Side-chain replacements in a nanobody against a PepSY domain-containing protein

The target was a PepSY domain-containing protein from Xanthomonadaceae, possibly a single domain of it.

Target sequence: MKSLCAGAALGLAVAAAPAAADPSNKWRIEISSDADSAGTIVFELLPVGGEPIAVAVQVPDETDENDVADLIRDTMEAQLAGRYSVEVDDGEDVLVKKLDGAADFDLRVRESTVADLGINLDRE

Starting nanobody (both chains numbered sequentially, without an antibody scheme): QVQLQESGGGLVQAGGSLRLSCAASGSVSSIFLMGWYRQAPGKEREFVAAIFSNGRILYADSVKGRFTISRDNAKNTVYLQMNSLKPEDTAVYYCAVRLYGLSGLFYWGQGTQVTVSS

All structures and outcomes here came from computer prediction, and none was measured in an assay.

Variant 1. Once F52→N/G104→R was introduced, the predicted interaction weakened sharply, and no reliable complex emerged. In the starting nanobody, F52 in CDR2 had rested against target D74, while the backbone of G104 in CDR3 hydrogen-bonded to target E77. Arginine may have crowded that close approach, though either replacement could have been responsible.

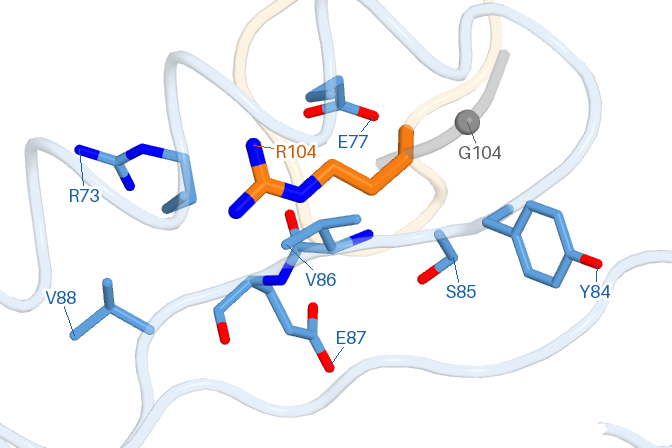
G104→R laid onto the earlier pose near target R73, E77 and V86, with the old side chain gray, the new one orange and target residues blue. Throughout, dashed lines are the polar contacts of just the one model drawn; some don't hold up in repeat predictions, and the text doesn't count them.

Variant 2. For R56→F/F106→K, the predicted call was greatly reduced binding, with no dependable pose. R56 in CDR2 had touched target L71 and formed a salt bridge with target D74, and F106 in CDR3 had covered target E77 and A81. The pair removed both a charge pairing and an aromatic surface, so the start remained the running best.

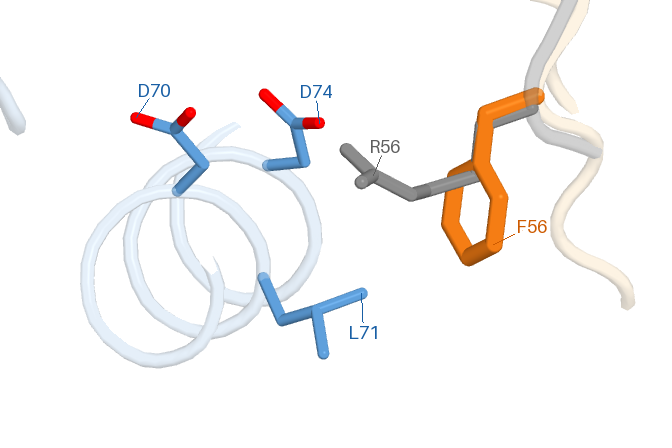
R56→F laid onto the earlier pose beside target D70, L71 and D74.

Variant 3. The S103→P/F106→W mutant looked like an improvement in the model and became the running best. Proline gave up the serine's hydrogen bonds to target E77 and the V86 backbone, and only grazed S85. Tryptophan kept the contacts with target E77 and A81 and added G82. The pose shifted, and binder L102 met target E87. A broader ring and a stiffer CDR3 may have outweighed the lost bonds.

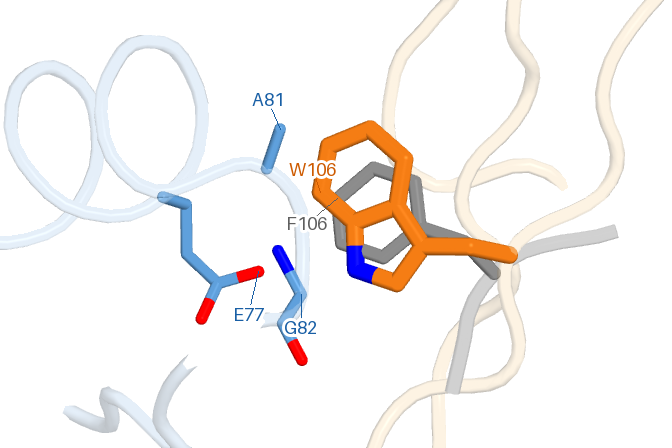
F106→W with target E77, A81 and G82.

Variant 4. With W106→V in place, the predicted interaction weakened drastically, leaving no credible pose. Tryptophan had spanned target E77, A81 and G82. Small residues such as alanine and glycine leave room for a flat ring to lie close, and valine was probably too short to cover that surface.

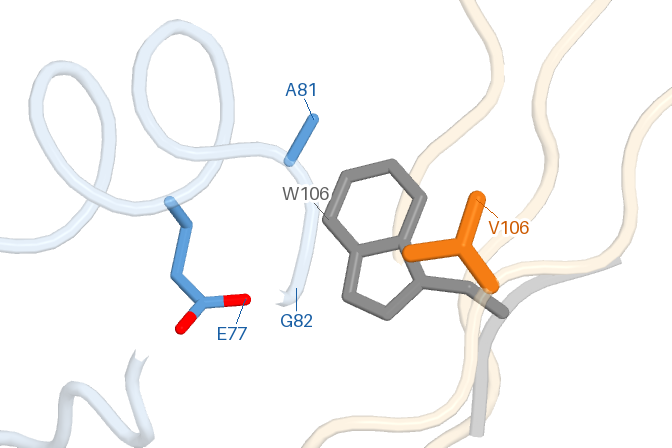
W106→V laid onto the earlier pose by target E77, A81 and G82.

Variant 5. For L102→F/P103→K in CDR3, the prediction was reduced binding. Leucine had leaned on target E87, whereas phenylalanine found no lasting partner. Lysine merely brushed target E87 and formed no salt bridge, despite the opposite charges. Elsewhere, binder R56 lost its packing against target D74, and a new salt bridge from framework E44 to target R83 evidently did not compensate.

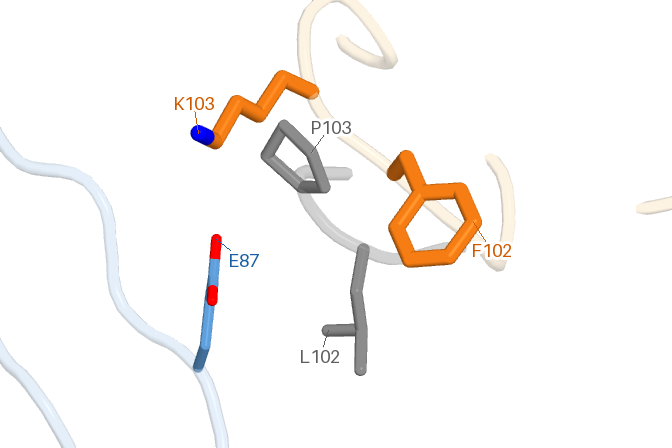
L102→F/P103→K near target E87, with the old binder laid onto the new pose.

Variant 6. The L58→F/R98→K/L102→M mutant looked like a large step backward, and the model could not place it reliably. L58 in CDR2 had contacted target T75, while in CDR3 R98 had paired with target E77 and L102 had touched E87. Each replacement kept the general chemistry but altered the shape, and their effects could not be separated.

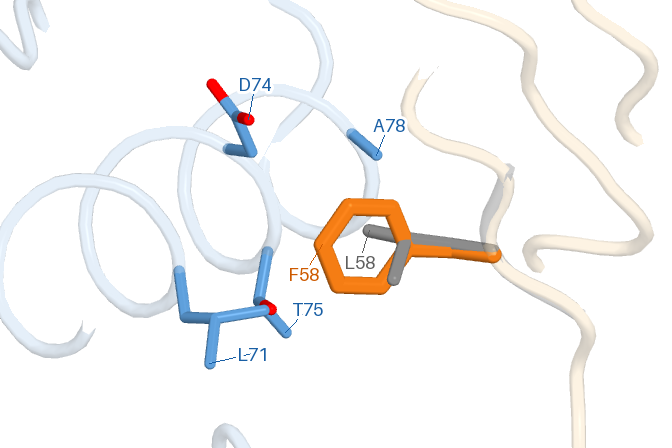
L58→F laid onto the earlier pose near target L71, D74, T75 and A78.

Variant 7. Once L33→V/R98→K was introduced, predicted binding fell steeply and the pose became uncertain. L33 in CDR1 had only skimmed target E77 and A78, and valine would reach less far. Lysine kept the charge of R98 but perhaps not its salt-bridge geometry with target E77. This replacement again came in company, so its role stayed unclear.

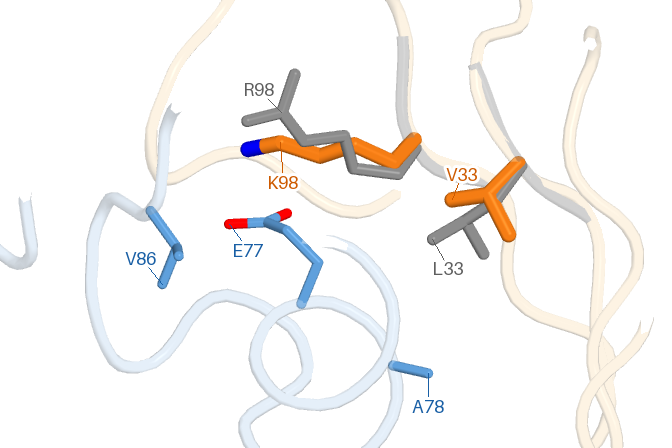
L33→V/R98→K laid onto the earlier pose near target E77, A78 and V86.

Variant 8. For F52→V, the predicted call was enhanced binding, making it the running best. Valine still sat against target D74, so that contact needed no aromatic ring. Binder L33 gained packing on target A78 and binder E44 paired with target R83, while binder L58 left target T75. The smaller side chain may have let its neighbors settle closer.

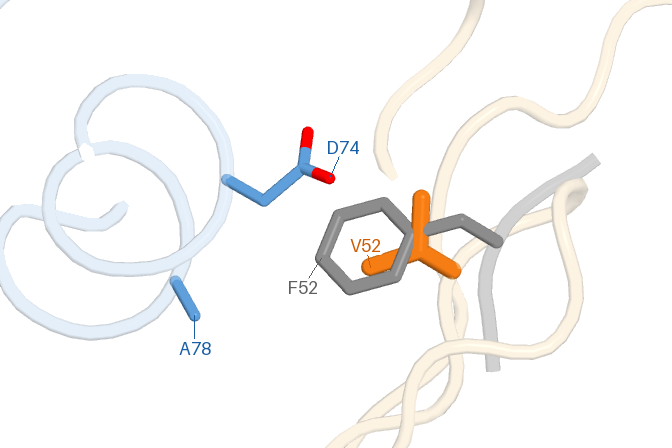
F52→V with target D74 and A78.

Variant 9. The G101→L/P103→A mutant looked like a major setback in the prediction, with no trustworthy pose. Binder G101 had lain at the edge of target E87, and P103 now rested on target S85. Glycine permits unusual backbone angles and proline restricts them, so replacing both may have reshaped CDR3.

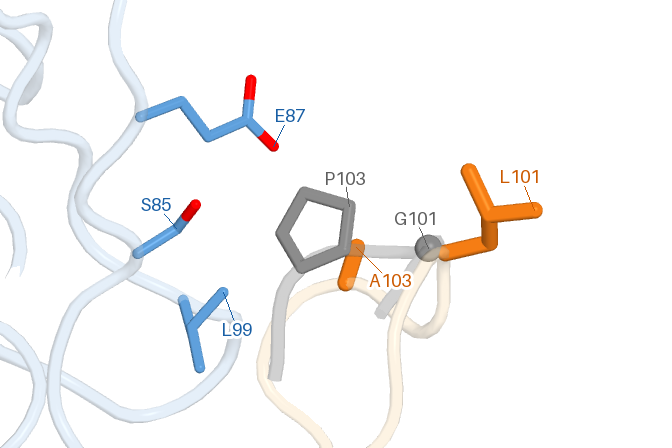
G101→L/P103→A laid onto the earlier pose near target S85, E87 and L99.

Variant 10. After F32→W/L33→Q was introduced in CDR1, the predicted interaction weakened greatly, and no convincing complex formed. F32 had lain against target R73, and L33 against target A78. The larger ring may have fitted poorly, or polar glutamine may have been a poor partner for alanine's methyl group.

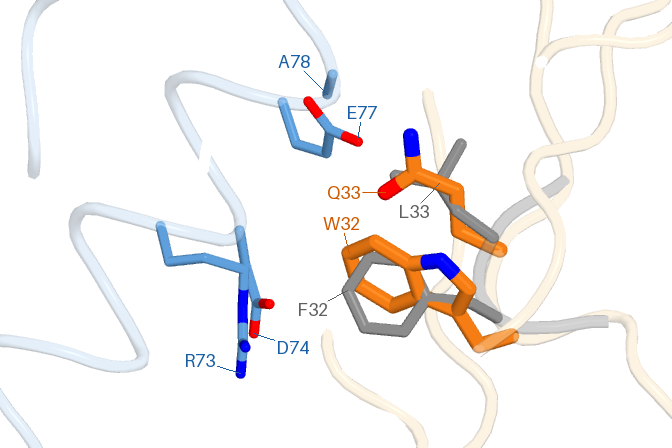
F32→W/L33→Q laid onto the earlier pose by target R73, D74, E77 and A78.

Variant 11. For R56→K/W106→L, the prediction was much weaker binding, without a settled pose. Lysine could in principle have kept the arginine's salt bridge to target D74. Leucine lacked the ring that had covered target E77, A81 and G82, making position 106 the likelier cause, given the earlier valine result.

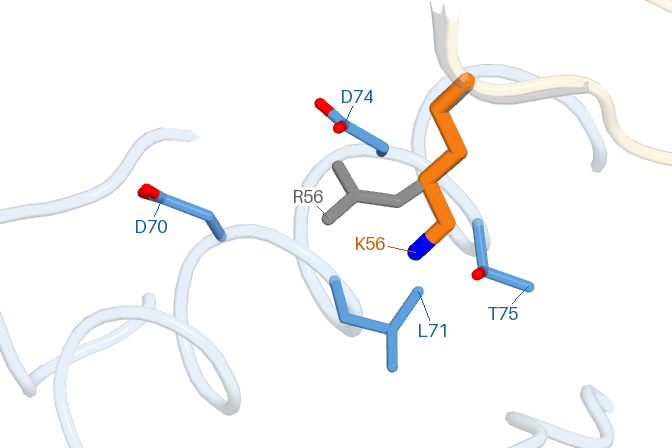
R56→K laid onto the earlier pose beside target L71, D74 and T75.

Variant 12. The F32→Y/R98→N mutant looked like a step forward in the model and became the running best. Tyrosine kept the packing on target R73, reached E77 and added hydrogen bonds to R73 and D74, as its hydroxyl allows. Asparagine surrendered the salt bridge and scarcely met target E77. Binder P103 gained target L99, while the bridge from binder E44 and the contact of W106 with target E77 lapsed. The new hydrogen bonds plausibly drove the gain, but neither replacement was tried alone.

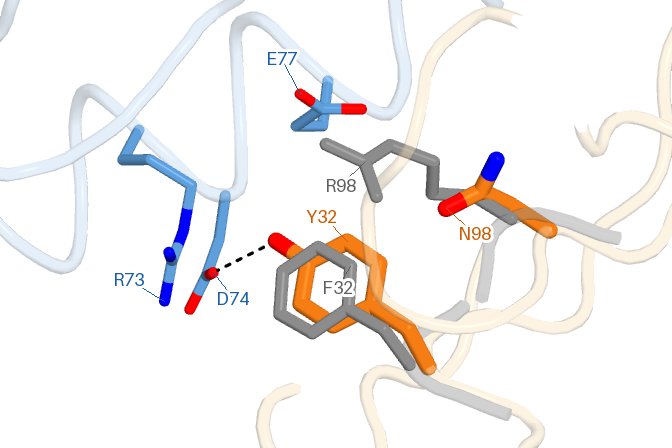
F32→Y/R98→N with target R73, D74 and E77.

Variant 13. Once S30→R was introduced in CDR1, the predicted interaction weakened severely, and the binder had no reliable placement. Serine had made no consistent contact with the target, so the contacts did not explain this result.

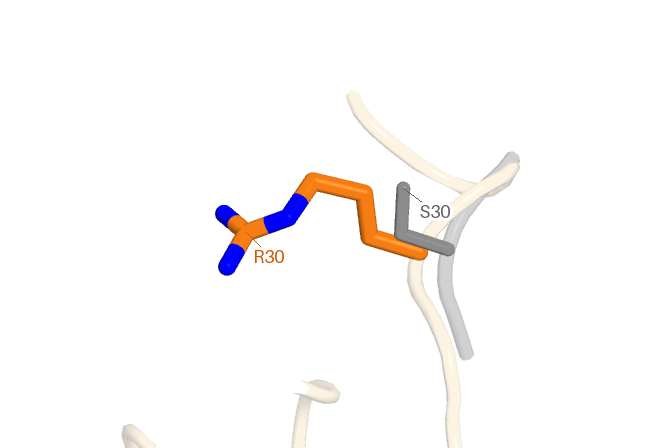
S30→R laid onto the earlier pose, with no target residue close enough to draw.

Variant 14. For A50→V/R56→L/L58→E in CDR2, the predicted call was sharply reduced binding, with no credible complex. A50 had just reached target A78, R56 had paired with target D74, and L58 had also rested on that aspartate. Removing a positive charge while adding a negative one beside it may have caused repulsion, and valine could have added crowding.

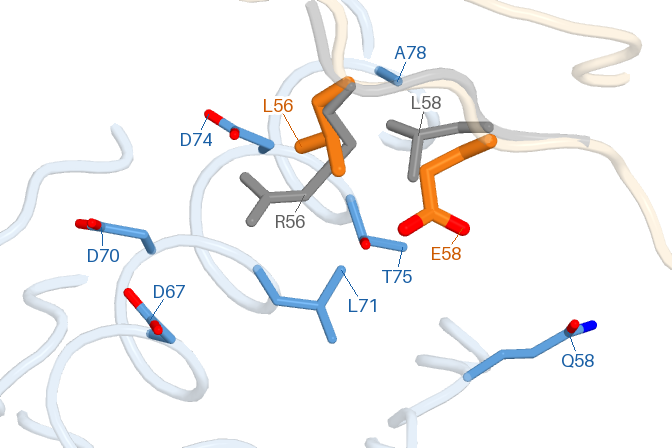
R56→L/L58→E laid onto the earlier pose near target L71, D74, T75 and A78.

Variant 15. The R56→L/Y100→K/L102→R mutant looked like an improvement in the prediction and became the running best. L56 still packed against target D74 but lost the salt bridge and target L71, so the previous variant's setback was not inevitable with leucine here. K100, like the tyrosine, had no regular partner, and R102 only brushed target E77. In the shifted pose, binder L33 met target E77, the G104 backbone hydrogen-bonded to it, and P103 moved from target S85 to E87. Binder Y32 left target E77, and L58 left D74. The added CDR3 charge may have suited this acidic surface, though no replacement was isolated.

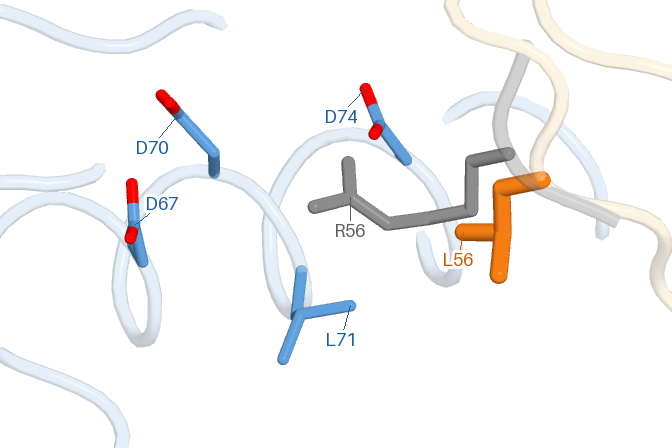
R56→L with target D67, D70, L71 and D74.

Variant 16. With L33→F/W106→F introduced, the predicted interaction weakened. F33 kept the leucine's contacts with target E77 and A78. F106 held target E77 and A81 but lost A78, which tryptophan had reached in the running best. The smaller ring may explain the decline, which came despite a new hydrogen bond from binder N98 to target E77.

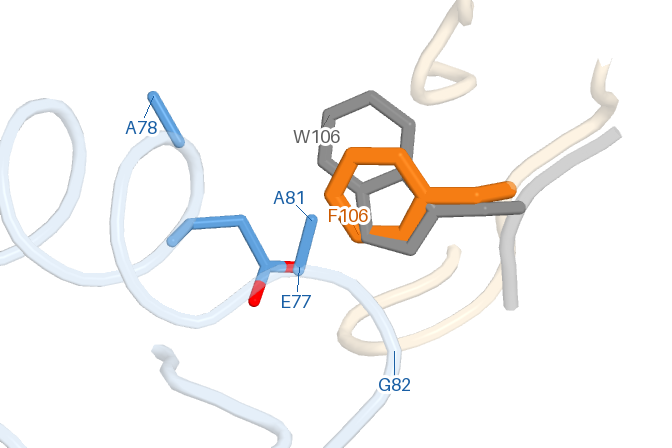
W106→F with target E77, A78, A81 and G82.

Variant 17. For P103→R, the prediction was reduced binding. Proline had rested on target E87, whereas arginine formed salt bridges with target D74 and E77 and pressed against the like-charged R73. Binder N98 gained a hydrogen bond to target E77, but Y32 lost its hold on target R73 and L33 lost E77. Repulsion and disrupted CDR1 contacts apparently cost more than the new bonds returned.

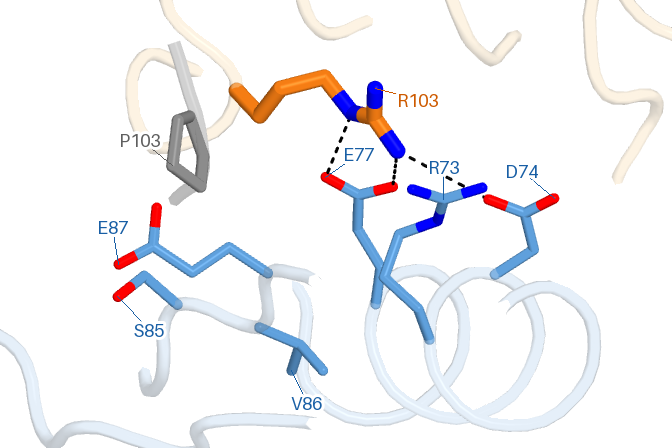
P103→R with target R73, D74, E77 and E87.

Variant 18. The W106→L mutant looked like a large step backward in the model. Of the tryptophan's target partners, E77, A78 and A81, leucine kept only A81. Binder Y32, L33 and Y37 lost packing on target R73, E77 and A81, respectively. New contacts from binder Y32, P103 and the G104 backbone did not make up for this, suggesting that the large ring also helped seat its neighbors.

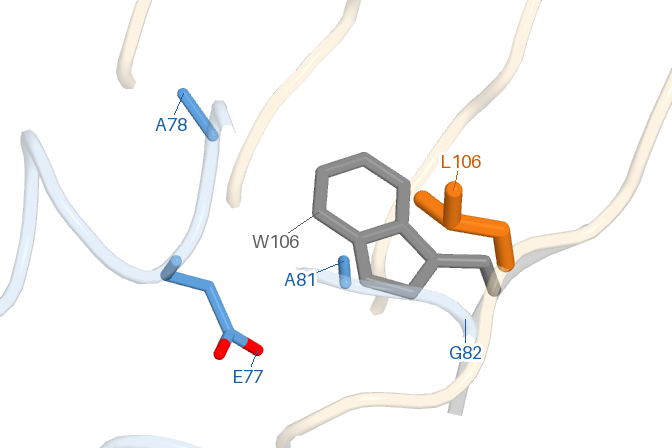
W106→L with target E77, A78, A81 and G82.

The overall best was variant 15, carrying F32→Y/F52→V/R56→L/R98→N/Y100→K/L102→R/S103→P/F106→W. It had a confidently modelled interface and was predicted to bind far better than the start.

Final nanobody: QVQLQESGGGLVQAGGSLRLSCAASGSVSSIYLMGWYRQAPGKEREFVAAIVSNGLILYADSVKGRFTISRDNAKNTVYLQMNSLKPEDTAVYYCAVNLKGRPGLWYWGQGTQVTVSS

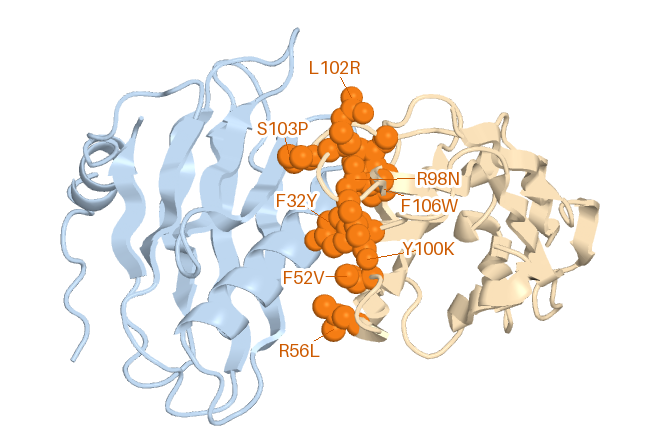
The whole final complex, with the target pale blue, the binder pale orange and side chains that differ from the start as orange spheres.

The predictions favored a binder that covered the target's helix from R73 to Q79 and the following loop at A81. Tryptophan at binder position 106 had the clearest support, since valine and leucine each cost heavily on their own. Around it, framework Y37, F47 and W108 supplied aromatic contacts to target A78, Q79 and A81, Y37 hydrogen-bonded to the A78 backbone, and framework E44 paired with target R83.

At target R73 and D74, the favored arrangement was a tyrosine at binder position 32, able both to pack and to hydrogen-bond, with aliphatic V52 and L56 against D74. Binder L33 covered target E77 and A78. In CDR3, the best design had proline at 103 against target E87 and glycine at 104, offering its backbone to target E77.

The predictions argued against shrinking binder residue 106, placing arginine at 30 or 103, and, less certainly, adding a negative charge near target D74. Although the site was acidic, the original salt bridges from binder positions 56 and 98 were dispensable in the right combinations, and close fit appeared to matter more than pairing every charge.